# Fitting a nanobody to a small helical protein

The surface this nanobody covers is mostly helical, with exposed tyrosines and phenylalanines, several lysines and a loop at the N-terminus. It belongs to coiled-coil-helix-coiled-coil-helix domain-containing protein 7 from Polyphaga, and the sequence here may be one domain of it.

Target: MKNKDAETLNPCLKEQEQTYKCFHENNFDKDACQLHIENYKTCKAFWNSVRSDRRRKGIYPLLPPVEEREHIKKEYLQAK

Starting nanobody: EVQLVESGGGLVQAGGSLRLSCVASGISLEGNSVAWYRQPPGNERDWVATISDGITYYADSVKGRFTVSRDNAKNTLYLQMNSLEPEDTATYYCWDFDNVIWGQGTLVTVSS

Here is the predicted structure of the unmutated complex.
């Protein structure tokens, strides 16, 4: 189920929903859903690193607006 | 060693309220995605509500009536259930997404 404000607040909403869907379809089998779980955790780690970097630089809001996220994601991935 | 223990279930008349608790030990709930599910008699386990990173999510059937919350100091997840209906009768389970573990369940019976 969607929360209308969830996309604004959760940059990993799609990854979260995909993992819940996997659990519901696979009787909560952890091994069957491990790739979805790892994808979600990777997403959270990435955006937490973006928040930390923006805090160091004094850029606010720490979590970029929804419309800027694709650009900012590409920017951070290219810098690596 | 890791446990989720639900409590607060019982018998209540339609229109009534209950608050369920889920106390975690061996893990910290802070920072985790934690959910309530319920299993009506003779039916499959259904998702009820989730709290993750301070954001709450609800099944349509309970939105506006149920509130999920977390007290990090007590390592406890709560489900406040208001305006209860007979269809809310079920065993309610606490589930930790990050560790993929269940509690034992607490039975809620709503009489008409």
């Amino acid at each position: 189920m969607k929360n209308k404000d969830a996309e604004t607040l959760n940059p990993c909403l799609k990854e979260q929903e995909q993992t819940y869907k996997c659990f519901h379809e696979n009787n909560f089998d952890k091994d069957a859903c491990q790739l979805h779980i790892e994808n979600y955790k990777t997403c959270k780690a990435f955006w937490n690193s973006v928040r930390s970097d923006r805090r160091r630089k004094g850029i606010y809001p720490l979590l970029p607006p929804v419309e800027e996220r694709e650009h900012i994601k590409k920017e951070y991935l290219q810098a690596k | 060693e890791v446990q989720l223990v639900e409590s607060g279930g019982g018998l209540v008349q339609a229109g009534g309220s209950l608050r369920l608790s889920c106390v975690a030990s061996g893990i910290s709930l802070e920072g985790n995605s934690v959910a309530w599910y319920r299993q009506p008699p003779g039916n499959e386990r259904d998702w009820v509500a989730t709290i993750s990173d301070g954001i709450t999510y609800y099944a349509d059937s309970v939105k506006g009536r149920f509130t999920v919350s977390r007290d990090n100091a007590k390592n406890t997840l709560y489900l406040q259930m208001n305006s209860l209906e007979p269809e809310d009768t079920a065993t309610y389970y606490c589930w930790d997404f990050d560790n993929v573990i269940w509690g034992q369940g607490t039975l809620v019976t709503v009489s008409s």

All structures and outcomes here are computed, not measured in an experiment. Numbering runs sequentially along each chain, without an antibody scheme.

At the start, the binder's CDR1 loop hydrogen-bonds to target Tyr20, CDR2 reaches toward the target's N-terminus, and CDR3 and the framework cover target Phe23 and Phe28. Each variant is built on the best design so far and compared with it.

1. N32D, S33D and S52N give a predicted gain. In CDR1, Ser33 offered just a hydrogen bond to target Tyr20. Aspartate keeps it, adds bonds to target Gln16 and Tyr40, and forms a salt bridge with Lys44. A carboxylate probably suits this cluster of hydrogen-bond donors, though the mutations are not tested separately. All three carry forward.

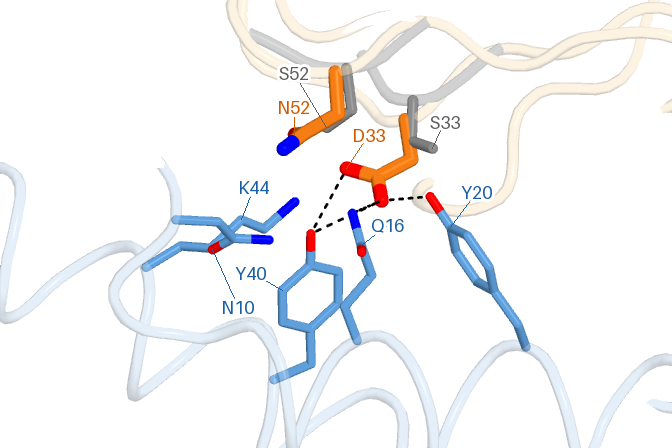
S33D and S52N near target Gln16, Tyr20, Tyr40 and Lys44, with old side chains gray, new ones orange and target residues blue. These views use one predicted model apiece and draw its polar contacts as dashes; the discussion ignores those that don't recur across predictions.

2. With D33N, I55V and Y57E, predicted affinity falls sharply. No reliable pose emerges, so any explanation rests on the old contacts. The binder gives up its charge at 33, along with a CDR2 ring that lay against target Met1, Asn3 and Ala6.

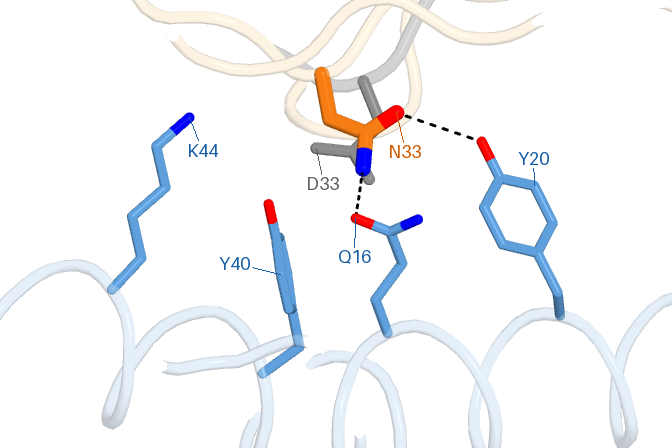
D33N beside target Gln16, Tyr20, Tyr40 and Lys44.

3. G31H, D33E and F97L bring a large predicted gain. The binder's Glu33 keeps the bonds to target Gln16, Tyr20 and Tyr40. In CDR3, Leu97 stays against target Tyr20 but leaves Phe23, while binder Trp47 and Trp95 now also reach Tyr20. The smaller leucine may let its neighbors close around that ring. This becomes the best design so far.

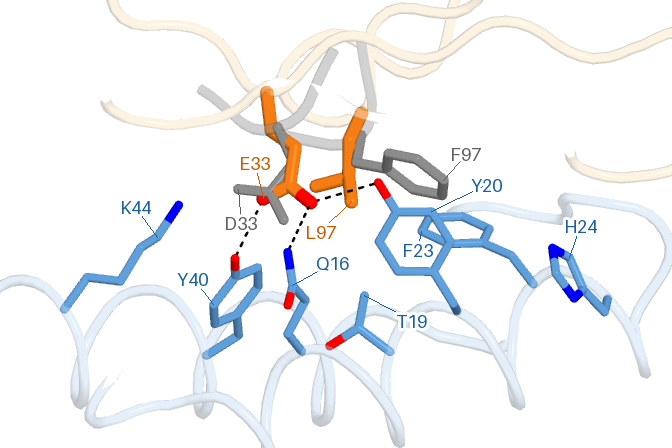
D33E and F97L among target Gln16, Tyr20, Phe23 and Tyr40.

4. T56D, D98S and V100M produce a large predicted loss. Local contacts hardly explain it: binder Met100 covers target Phe23 and Lys30 as valine did, and the other two sites only graze the target. Elsewhere, binder Trp47, Thr50 and Leu97 all lose interactions with target Tyr20, which suggests an indirect effect.

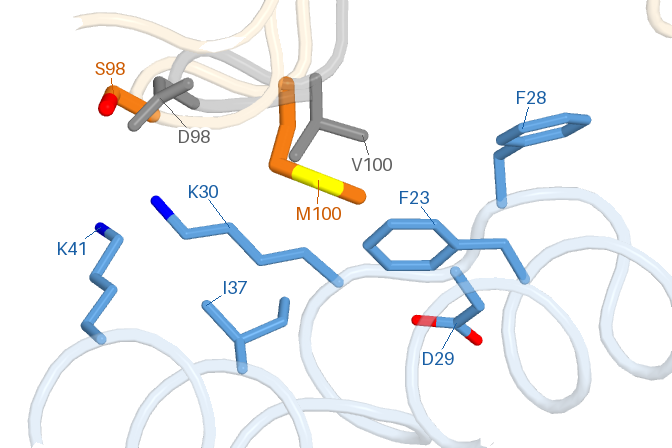
V100M and D98S near target Phe23, Lys30 and Lys41.

5. Predicted affinity drops steeply with D32H, E33I and I55G, and the binder cannot be placed with confidence. Isoleucine at 33 has no side-chain partner for the target's donors, and glycine at 55 removes the CDR2 side chain that rested on target Leu9. Either could be costly.

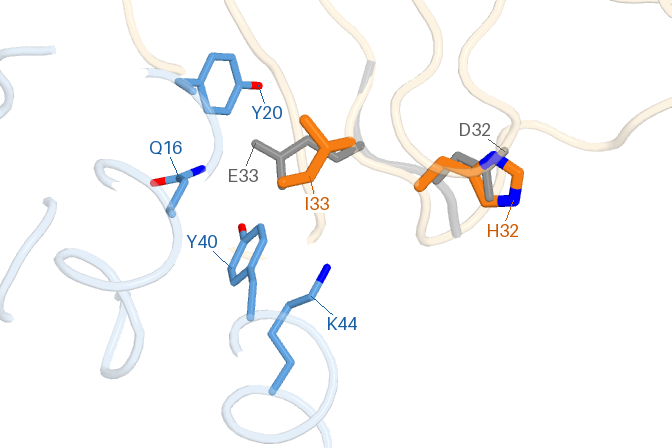
E33I and D32H overlaid near target Gln16, Tyr20, Tyr40 and Lys44.

6. E33S, Y57F and L97D lead to a large predicted loss. The binder adopts a different pose, with no lasting contact from positions 33 or 57. Its new Asp97 engages target Gln16, Tyr40 and Lys44 instead. That patch seems to attract a carboxylate, but supplying one from CDR3 does not make up for what is lost.

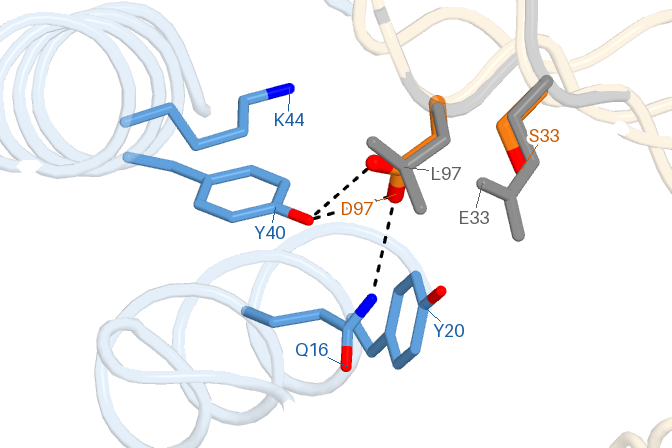
L97D and E33S overlaid near target Gln16, Tyr20, Tyr40 and Lys44.

7. For E33R, N52L and D98M, predicted affinity falls a long way, and the pose is uncertain. Two acids disappear and an arginine arrives near target Lys41 and Lys44, so charge repulsion is a plausible cause.

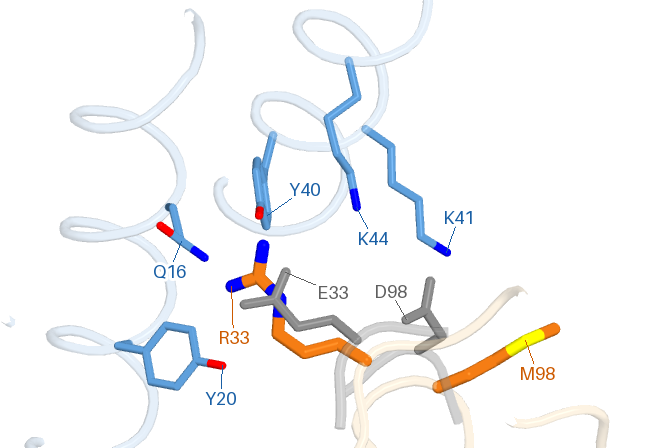
E33R and D98M overlaid near target Tyr20, Tyr40, Lys41 and Lys44.

8. D53S, Y57K and D98T result in a large predicted loss. The binder's Tyr57 lay against target Met1, Ala6 and Gln16 and hydrogen-bonded to Asn10. Lysine trades all that for a salt bridge with target Glu17, and binder Thr50 loses its bond to target Tyr20. New packing by binder Thr98 on target Tyr40 and Lys41 apparently cannot compensate.

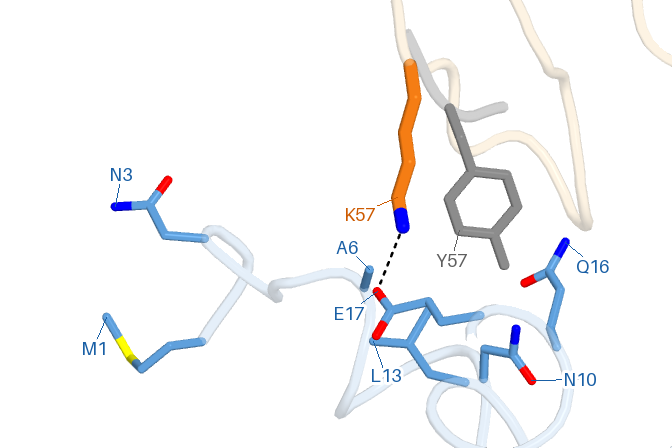
Y57K near target Met1, Ala6, Asn10, Gln16 and Glu17.

9. T50L, N52I and Y57I send predicted affinity far down, with no trustworthy pose to inspect. All three swap polar CDR2 groups for hydrocarbon. The missing hydroxyls at 50 and 57 may matter, since those residues bonded to target Tyr20 and Asn10, respectively.

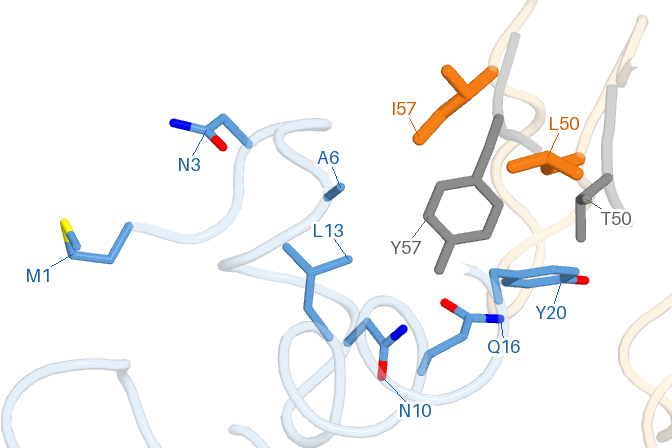
Y57I and T50L near target Asn10, Gln16 and Tyr20.

10. A large predicted loss follows N52G, I55V and Y57F. The binder's Val55 still meets target Leu9, and Gly52 gives up only glancing contacts. Its Phe57 touches target Asn10 and Gln16, but loses the hydrogen bond to Asn10 and the packing on Met1 and Ala6. A ring alone may be insufficient here, although glycine could also loosen the loop.

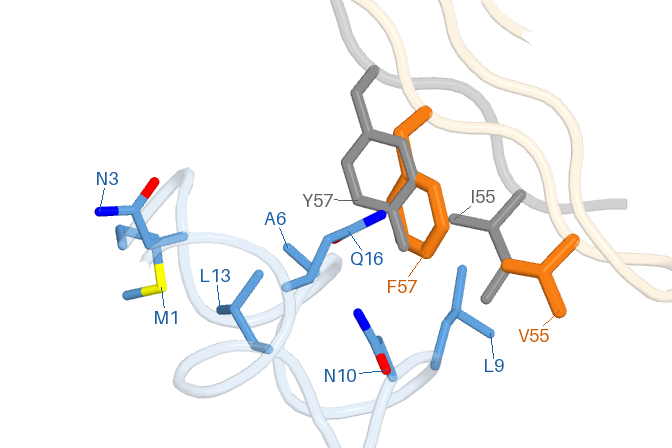
Y57F and I55V beside target Ala6, Leu9, Asn10 and Gln16.

11. With T50I, I55E and L97W, predicted affinity falls heavily. The binder's Trp97 spreads across target Gln16, Thr19, Tyr20 and Tyr40, more than leucine covered. But the pose shifts, position 50 lets go of the target, and binder Glu33 loses its bonds to both target tyrosines. The bulky ring probably displaces more useful interactions.

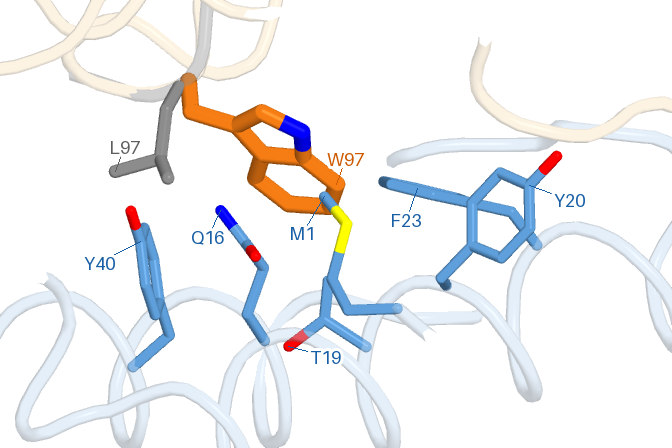
L97W overlaid near target Gln16, Thr19, Tyr20 and Tyr40.

12. A35F, T50V and Y57N give a large predicted loss. In a shifted pose, CDR1's Phe35 presses on target Tyr20, which alanine only brushed. However, binder Val50 lacks the hydroxyl to bond with that tyrosine, and Asn57 holds none of the old ring's contacts. The added bulk seems a poor exchange.

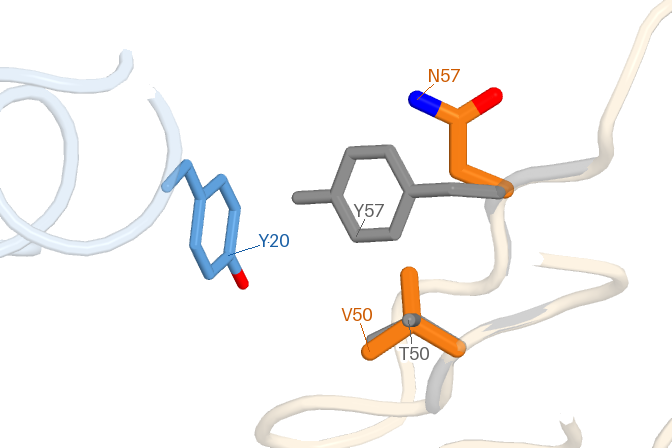
Y57N and T50V overlaid, with target Tyr20.

13. Predicted affinity rises with H31G, E33D and V34L. The first two restore earlier CDR1 residues: Gly31 now bonds through its backbone to target Lys44, and Asp33 keeps glutamate's partners. The binder's Leu34 only skims target Tyr20, but Ala35 settles against it, while binder Asn52 gains a bond to target Lys44 and binder Ile55 reaches target Asn10. The loops may simply sit better together. This is the new best design so far.

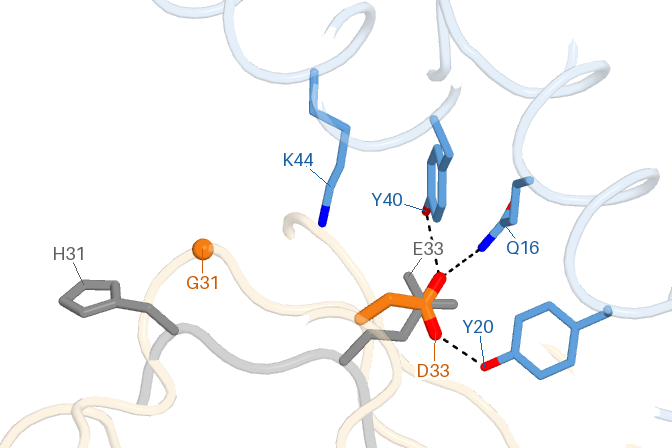
E33D and H31G beside target Gln16, Tyr20, Tyr40 and Lys44.

14. D53N, I55L and L97V yield a predicted loss. In the best design so far, Leu97 spans target Thr19, Tyr20, Phe23 and Tyr40, whereas the shorter valine reaches only Tyr20. Neutralizing binder Asp53 also removes a salt bridge with target Arg51. Both are plausible causes, while position 55 keeps its partners.

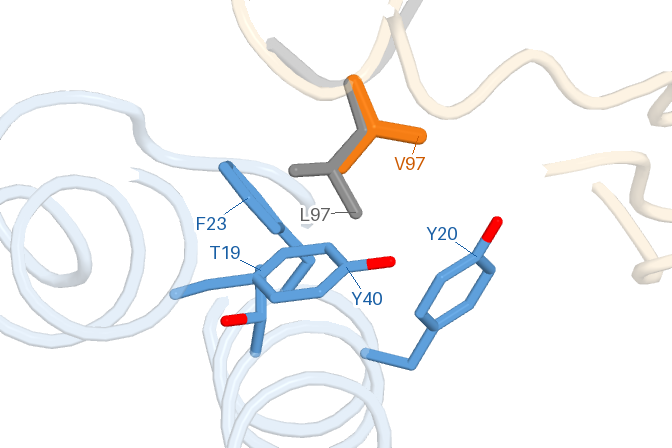
L97V among target Thr19, Tyr20, Phe23 and Tyr40.

15. Predicted affinity plunges with D33I, N52D and D98N, and no dependable pose is found. The binder loses the carboxylate at 33 and the one at 98 that paired with target Lys44. A new acid at 52 appears to be no substitute.

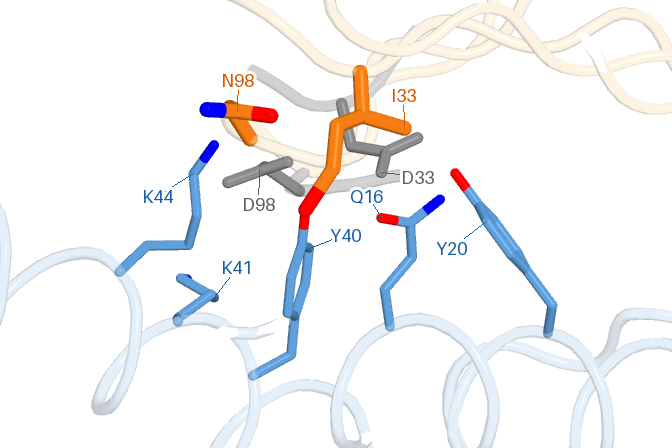
D33I and D98N overlaid near target Tyr20, Tyr40, Lys41 and Lys44.

16. T50S, I55Q and Y57M come out as a predicted loss. The binder's Ser50 keeps the bond to target Tyr20 but not the packing, and its Gln55 adds a bond to the backbone of target Leu9. Methionine at 57 merely grazes target Gln16, so the loss of tyrosine's broad contact is the likeliest cause.

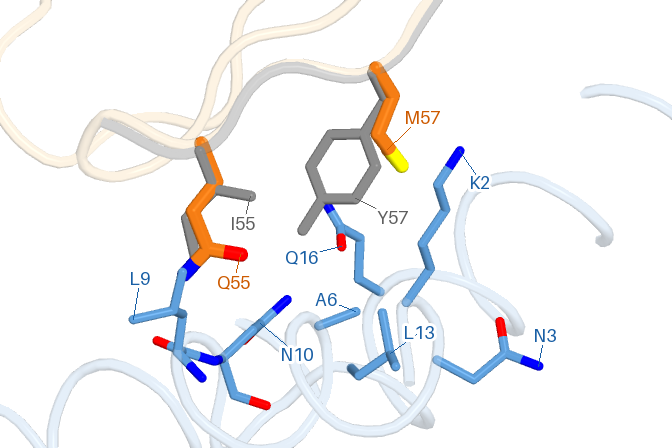
Y57M and I55Q near target Ala6, Leu9, Asn10 and Gln16.

17. T56S, Y57D and W95R cause a large predicted loss and leave the binder's placement unresolved. Charged side chains replace two of its aromatics: Tyr57 by the target's N-terminus, and Trp95 on target Phe23 and Phe28. Both patches probably lose packing.

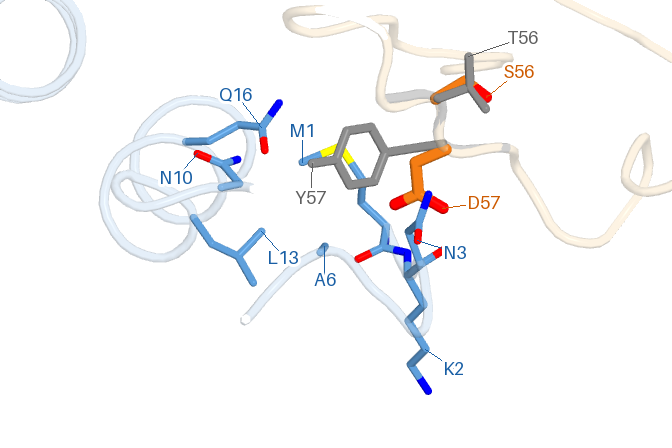
Y57D and T56S overlaid near target Met1, Asn3, Asn10 and Gln16.

The best design overall is variant 13, a large predicted gain over the start with a confidently modelled interface. It carries N32D, S33D, V34L, S52N and F97L.

Final nanobody: EVQLVESGGGLVQAGGSLRLSCVASGISLEGDDLAWYRQPPGNERDWVATINDGITYYADSVKGRFTVSRDNAKNTLYLQMNSLEPEDTATYYCWDLDNVIWGQGTLVTVSS

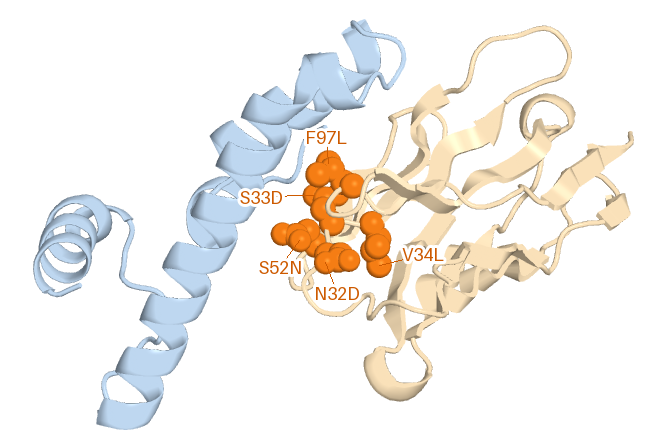
The final complex, with the target pale blue, the binder pale orange and side chains that differ from the start as orange spheres.

Because mutations always come in groups, what this target wants at each position is an inference. The predictions favor aspartate or glutamate at binder position 33, facing target Gln16, Tyr20 and Tyr40. Around target Tyr20 they favor a small hydroxyl-bearing threonine at 50 and a medium-sized leucine at 97. At 57 they favor tyrosine, which both packs and hydrogen-bonds; every variant replacing it shows a predicted loss.

Around that core, the favored binder keeps Tyr37, Trp95, Val100 and Trp102 over the target's phenylalanines, and Ile55 on target Leu9. Its Asn52, Asp53 and Asp98 supply polar and acidic partners for the target's basic Lys41, Lys44 and Arg51. The predictions argue against neutral or positive residues at 33, pure hydrocarbon at 50, and extra bulk that wins contacts at the expense of the hydrogen bonds to the target's tyrosines.